Redesigning a nanobody against a plant protease inhibitor

The target was the inhibitor of trypsin and Hageman factor, a small plant protein that blocks serine proteases. The site was a largely helical surface with both hydrophobic and charged side chains.

Target sequence: MTTCPDGKSSWPELVGVHGEAAAAIIERENLNVKAGVVKEGTLVTTDFRCDRVRVWVDSYGIVSMAPKIG

Starting nanobody, numbered sequentially along the chain: EVQLLESGGGLVQPGGSLRLSCAASGRLSNLVATAWFRQAPGKERELVSEIILGTHLYYADSVKGRFTISRDNSKNTLYLQMNSLKPEDTAVYYCNALILLSSSVPDYWGQGTLVTVSS

Computed backbone of the complex, before any changes:
């Protein structure tokens, strides 16, 4: 049984995109998630959530790893 | 300032085709994505298709295989080719451009063009 909403769950094409633009794209492609920009090195919780996408960005604000649900 | 103007909507029979156009006035500097959205009566606006960074294409599942998004850079115009139209495609279709500015990611919307698919 699926525990997460159906829909797109990963955005490898957004690596290299400005983080706020990536977050906007993610949310319009999957209405069941909220995307938030997170700077590398930020302490975050280790839980898993089906409605969250963390958009990890480098010091220039550029997406550094493929955003995904988690 | 950017203005978007849609055209090409109309009344078409099921199974028919239409091509929507979206002409942009002004220069679209720092364009992140351009897209077509639609809003059927009594429903929320939904993303139909988009072009991200000029190279990656997205289609909603409901239109895959029937709709094709494209862009003509020489005319600064976005297109949506709609084939095999169904009554559930009836909606106002809106053109959208997502722009990156230094402190924000604003988008711009056209006024919409009505597509009616009916016998």
């Amino acid at each position: 049984m699926t525990t997460c909403p159906d829909g797109k769950s990963s955005w490898p094409e957004l690596v290299g995109v400005h983080g706020e633009a990536a977050a906007a794209i993610i949310e319009r492609e999957n209405l069941n998630v909220k995307a938030g920009v997170v700077k590398e090195g930020t302490l975050v919780t280790t839980d898993f959530r089906c409605d969250r996408v963390r958009v990890w960005v480098d010091s220039y604000g550029i997406v550094s790893m493929a955003p995904k649900i988690g | 300032e950017v203005q978007l103007l849609e055209s090409g909507g109309g009344l078409v029979q099921p199974g028919g085709s239409l091509r929507l156009s979206c002409a942009a006035s002004g220069r679209l500097s720092n364009l992140v994505a351009t897209a077509w959205f639609r809003q059927a009566p009594g429903k929320e606006r939904e993303l139909v298709s988009e072009i991200i960074l000029g190279t990656h294409l997205y289609y909603a599942d409901s239109v895959k295989g029937r709709f094709t998004i494209s862009r003509d850079n020489s005319k600064n115009t976005l297109y949506l080719q709609m084939n095999s139209l169904k009554p559930e495609d009836t909606a106002v279709y809106y053109c959208n451009a997502l722009i990156l500015l230094s402190s924000s990611v604003p988008d711009y919307w056209g006024q919409g063009t009505l597509v009616t698919v009916s016998s």

The binder's Val32, Ile52, Leu53 and Leu98 covered a hydrophobic patch formed by target Val17, Ala21 and Ile25. Nearby, target Arg28 made a salt bridge with binder Glu50 and a hydrogen bond with binder Asn96. This design was the first parent sequence, the best so far against which each mutant was compared. All structures and binding effects here were computed, not measured.

The first mutant combined Ile52→Val, Leu53→Arg and Tyr58→Arg in the binder's CDR2 loop with Leu100→Arg in CDR3. The old residues touched target Ile25, Val17, Glu29 and His18, respectively. Predicted binding was sharply reduced, and no reliable pose emerged. Three new positive charges may have been poor substitutes for hydrophobic packing.

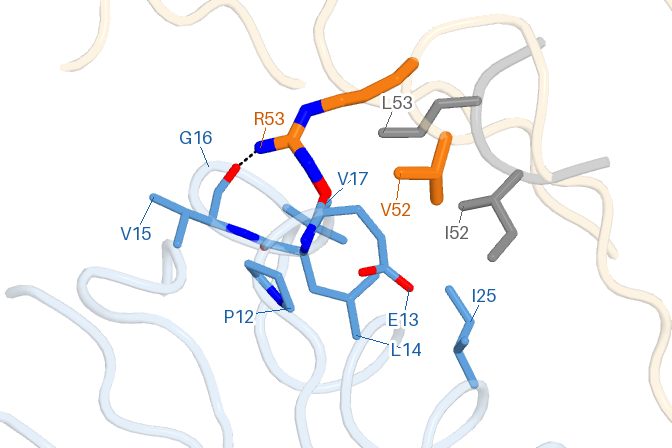
Ile52→Val and Leu53→Arg near target Val17 and Ile25, with old side chains in gray, new ones in orange and target residues in blue. Each close-up shows one of several predicted models, with close polar atoms joined by dashes; the text follows the consensus of the predictions, so the two can differ.

Val32→Gly, Tyr58→His and Val105→Leu altered all three CDRs. The valines had rested on target Ala21, with Val105 also reaching target Glu20, while Tyr58 lay against target Glu29. The mutant ranked far lower and could not be placed with confidence. Lost packing or crowding around target Ala21 may have contributed.

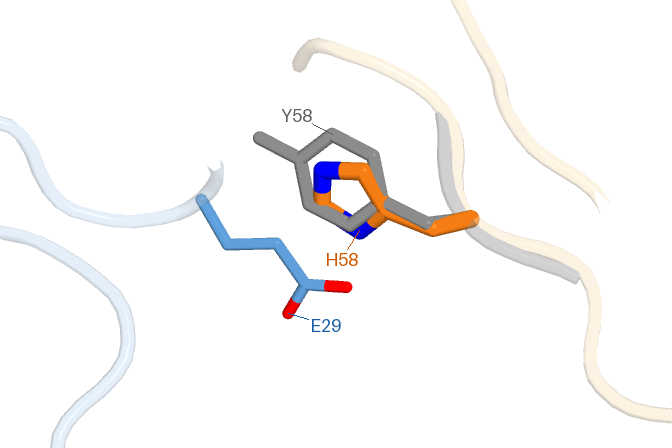
Tyr58→His beside target Glu29, overlaid on the parent's pose.

Next came Ala35→Asn, Glu50→Lys, Ile52→Leu and Leu98→Tyr. Ala35 had grazed target Arg28, Glu50 had paired with it, and the other two had touched target Ile25. The set was predicted to be strongly deleterious. Its pose was uncertain, but turning a salt bridge into charge repulsion was a plausible cause.

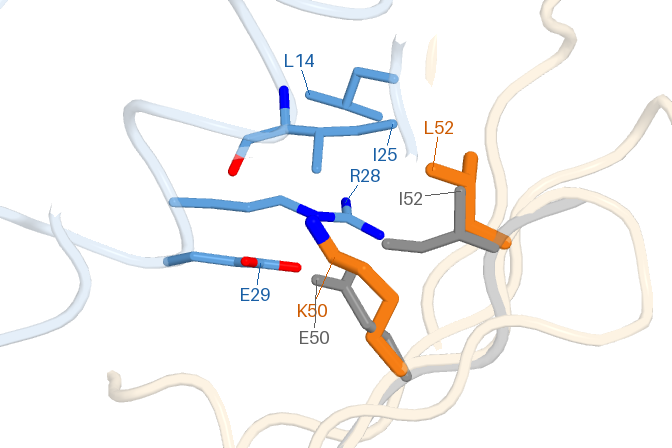
Glu50→Lys and Ile52→Leu near target Ile25, Arg28 and Glu29, overlaid on the parent's pose.

Ala33→Gln, Glu50→Trp and Leu98→Gln replaced a faint contact with target Arg28, the salt bridge to it, and packing against target Ile25. This mutant underperformed badly in silico, with no dependable pose. It probably suffered from giving up both a complementary charge and hydrophobic cover.

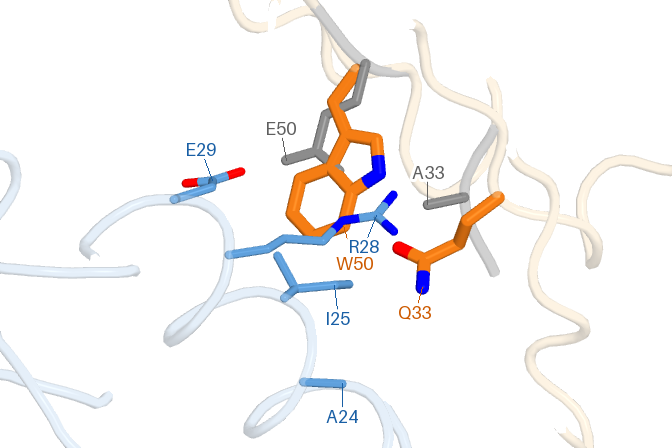
Glu50→Trp and Ala33→Gln near target Ile25 and Arg28, overlaid on the parent's pose.

Within CDR2, Glu50→Asp, Leu53→Ala and Tyr58→Lys changed the partners of target Arg28, Val17 and Glu29. The mutant ranked lower, and its placement was unclear. Aspartate kept the negative charge but may have been too short for the salt bridge, while alanine offered little surface for packing.

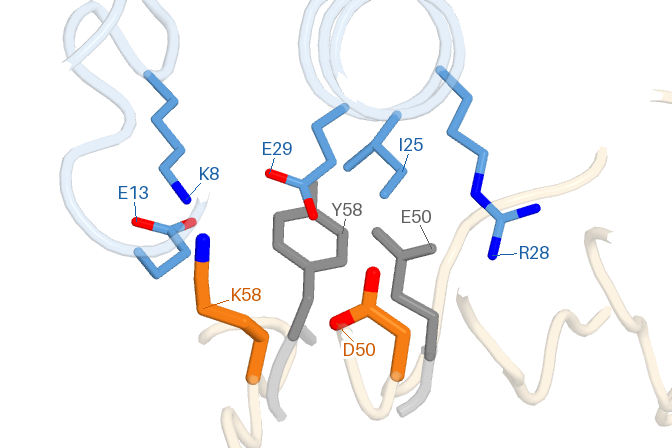
Glu50→Asp and Tyr58→Lys near target Arg28 and Glu29.

Thr34→Met, Ile52→Leu and Ser103→Gly followed. Of the old residues, only Ile52 had a steady contact, with target Ile25. The modelled interface improved, and this became the parent sequence. Leu52 still touched target Ile25, binder Leu98 gained packing on target Arg28, and binder Glu50 stopped pressing against the like-charged target Glu29. A subtle repacking may have helped, though no single change could be credited.

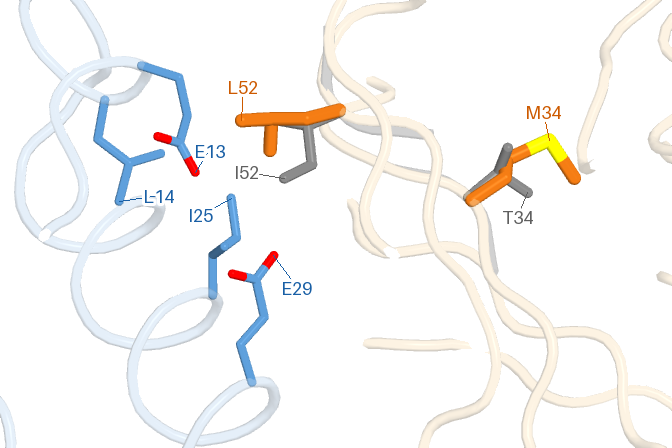
Ile52→Leu and Thr34→Met, with target Glu13, Leu14 and Ile25.

Leu52→Ile, His56→Lys and Tyr58→Lys replaced residues lying against target Ile25, Glu13 and Glu29. Predicted binding was greatly reduced, leaving no trustworthy pose. Isoleucine had served in the starting design, so the lysines were likelier culprits. Even beside acidic residues, flat rings may have fitted better than flexible positive chains.

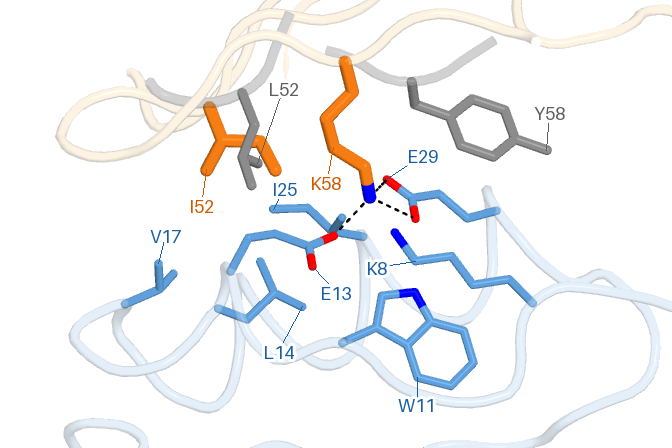
Tyr58→Lys and Leu52→Ile near target Glu13, Ile25 and Glu29.

A lone change, Leu100→Asp, put a short acid where leucine had leaned on target His18. It was predicted to be strongly deleterious, and the pose was unresolved. In this background, aspartate apparently could not make up for the lost packing.

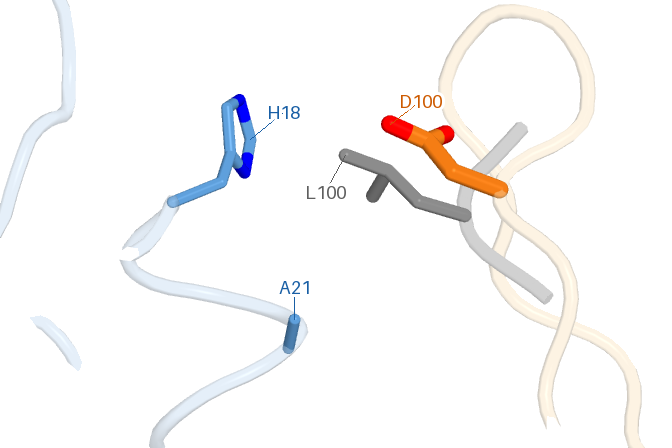
Leu100→Asp beside target His18 and Ala21, overlaid on the parent's pose.

Another mutant carried Leu52→Pro, Leu53→Val and Leu100→Arg. Leu52 had touched target Ile25 and Leu100 target His18, while Leu53 had no stable partner in this parent. It ranked far lower, without a credible pose. Proline may have distorted CDR2, and arginine may have fitted poorly beside the target histidine.

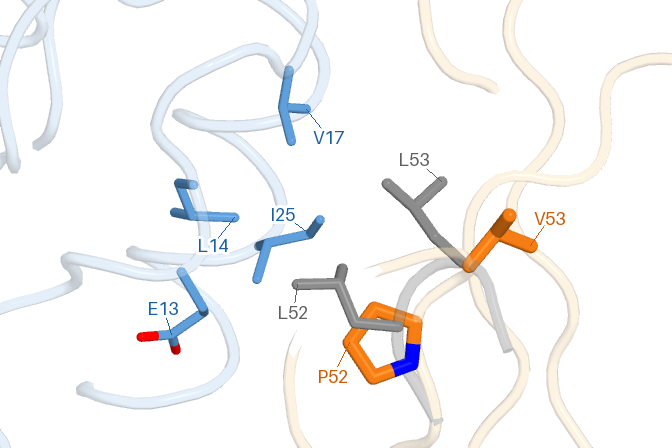
Leu52→Pro and Leu53→Val near target Val17 and Ile25, overlaid on the parent's pose.

Ala33→Ser, Tyr58→Leu, Asn96→Tyr and Leu100→Glu were tried together. Ala33 had brushed target Arg28 and Asn96 had hydrogen-bonded to it, while Tyr58 and Leu100 met target Glu29 and His18. The modelled interface deteriorated severely, and no contacts could be assigned reliably. A bulky tyrosine might have crowded the target arginine.

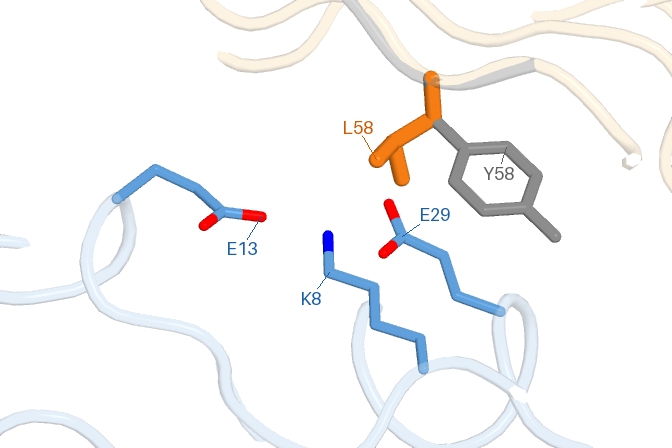
Tyr58→Leu near target Lys8, Glu13 and Glu29, overlaid on the parent's pose.

Then came Tyr58→Phe, Ile99→Phe, Leu100→Asp and Asp107→Gln. Tyr58 and Leu100 had contacted target Glu29 and His18, Ile99 had no steady partner, and Asp107 only just reached target Arg28. The mutant outperformed the parent sequence in silico and replaced it.

Asp100 now hydrogen-bonded to both the backbone and side chain of target His18, and Gln107 to target Arg28. Phe58 packed against target Lys8 and Glu29. Elsewhere, binder His56 gained a hydrogen bond to target Glu13, while binder Val32 lost its contact with target Ala21. Since Leu100→Asp alone had ranked far lower, its value apparently depended on the accompanying changes, which perhaps positioned CDR3 for those bonds.

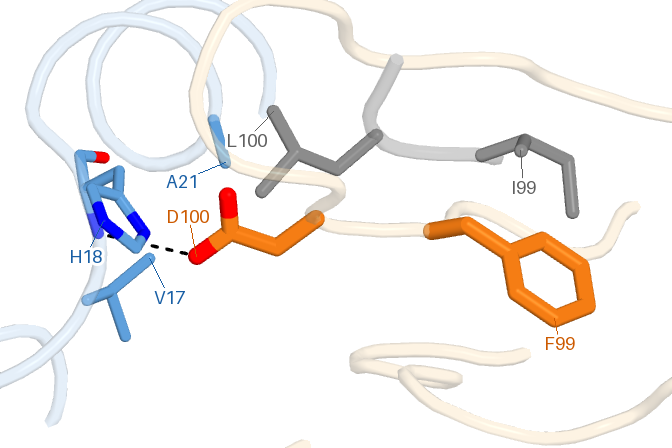
Leu100→Asp and Ile99→Phe, with target Val17, His18 and Ala21.

The next changes were Leu52→Ile, Phe58→His, Ser104→Lys and Gln107→Glu. Leu52 had covered target Glu13, Leu14 and Ile25, Phe58 had touched target Lys8 and Glu29, and Gln107 had bonded to target Arg28. Ser104 had no lasting contact. The modelled interface deteriorated markedly. Ile52 lost target Glu13, His58 lost target Lys8, and the hydrogen bonds from binder positions 56 and 107 disappeared. Like the earlier aspartate, Glu107 scarcely met the target arginine, suggesting that opposite charge alone was not enough there.

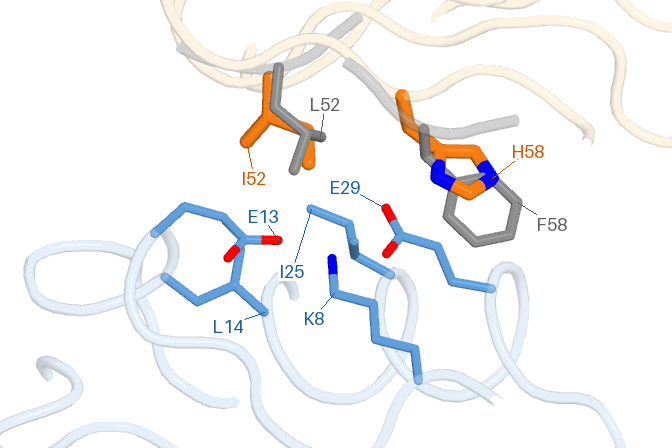
Leu52→Ile and Phe58→His near target Lys8, Leu14, Ile25 and Glu29.

Leu101→Arg changed a single CDR3 residue that had no consistent contact with the target. Predicted binding was greatly reduced, and the pose became uncertain. The contacts did not explain this result.

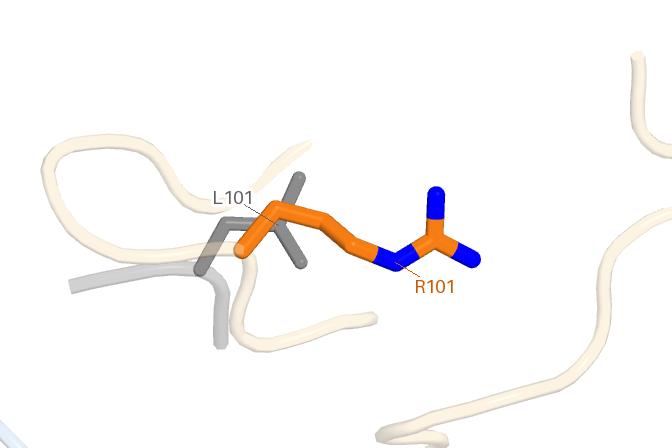
Leu101→Arg overlaid on the parent's pose, with no target residue near enough to draw.

Its neighbor was changed by Ser102→Gly, removing a side chain from a residue that touched and hydrogen-bonded to target His18. Predicted binding was improved, and the change was carried forward. Gly102 only skimmed target His18 and Glu20, and binder Glu50 again packed against target Glu29. These contacts offered no clear explanation, though glycine may have let the loop turn with less strain.

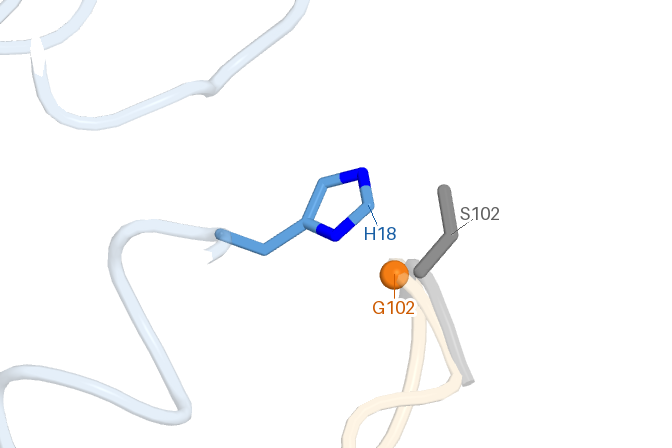
Ser102→Gly beside target His18.

Phe58→Met, Asn96→Ser and Val105→Leu altered the ring on target Glu29, a hydrogen bond to target Arg28, and packing against target Glu20 and Ala21. The mutant ranked far lower and had no convincing pose. Serine may have been too short, leucine too bulky, or methionine a poor stand-in for a ring.

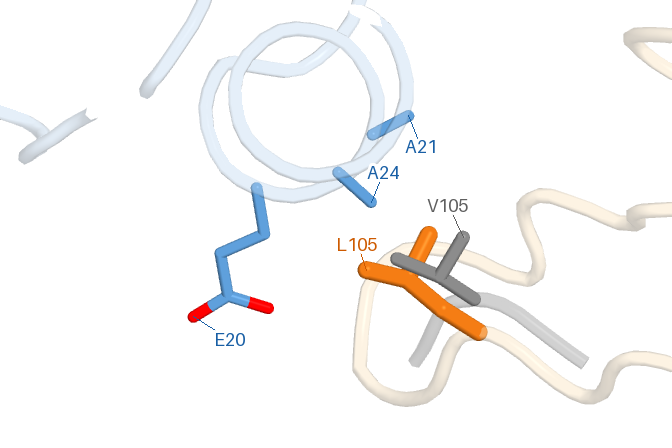
Val105→Leu near target Glu20, Ala21 and Ala24.

Ala33→Leu, Glu50→Asp and Leu52→Phe replaced a glancing contact and a salt bridge with target Arg28, plus the leucine spanning target Glu13, Leu14 and Ile25. This combination underperformed heavily in silico. The binder shifted, bringing Leu33 onto target Ala21 and Phe52 onto target Ala24, while Asp50 had no steady partner. The added bulk may have displaced a binder no longer held by that salt bridge.

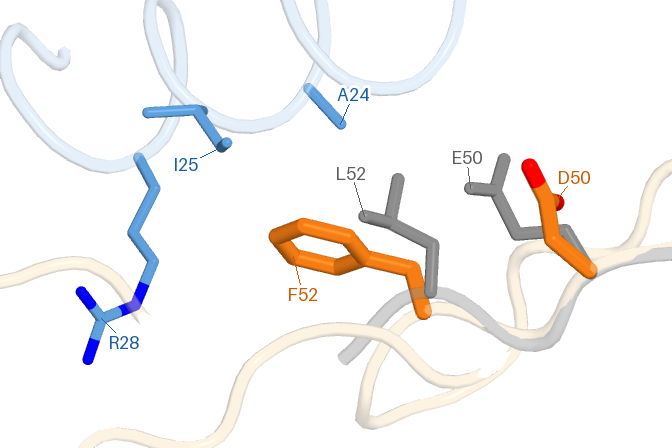
Leu52→Phe and Glu50→Asp near target Ala24, Ile25 and Arg28, with the parent overlaid on the mutant's pose.

The best design overall was the Ser102→Gly mutant, which also carried Thr34→Met, Ile52→Leu, Tyr58→Phe, Ile99→Phe, Leu100→Asp, Ser103→Gly and Asp107→Gln. It ranked far higher than the start, with a confidently predicted interface.

Final sequence: EVQLLESGGGLVQPGGSLRLSCAASGRLSNLVAMAWFRQAPGKERELVSEILLGTHLFYADSVKGRFTISRDNSKNTLYLQMNSLKPEDTAVYYCNALFDLGGSVPQYWGQGTLVTVSS

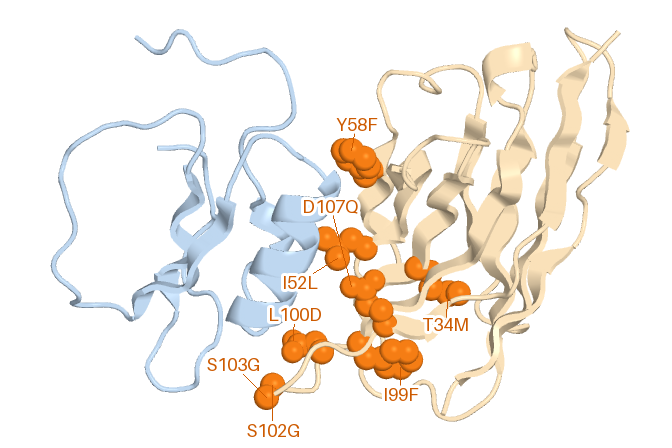
The final complex, with the target in pale blue, the binder in pale orange and side chains that differ from the start as orange spheres.

The predictions favored a binder that surrounded target Arg28, using Glu50 for a salt bridge, the amides Asn96 and Gln107 for hydrogen bonds, and Phe37, Leu47 and Leu98 for packing. They favored aliphatic side chains at binder positions 52, 53, 98 and 105 over the hydrophobic patch, with His56 and a six-membered aromatic ring at 58 facing target Glu13 and Glu29. Binder Asp100 suited target His18, but only alongside other changes, and glycine was preferred to serine at 102.

Mutants that replaced Glu50 or Asn96, put anything but tyrosine or phenylalanine at 58, or introduced lysine or arginine all ranked lower. Most carried several changes, so these were patterns to avoid rather than verdicts on each substitution.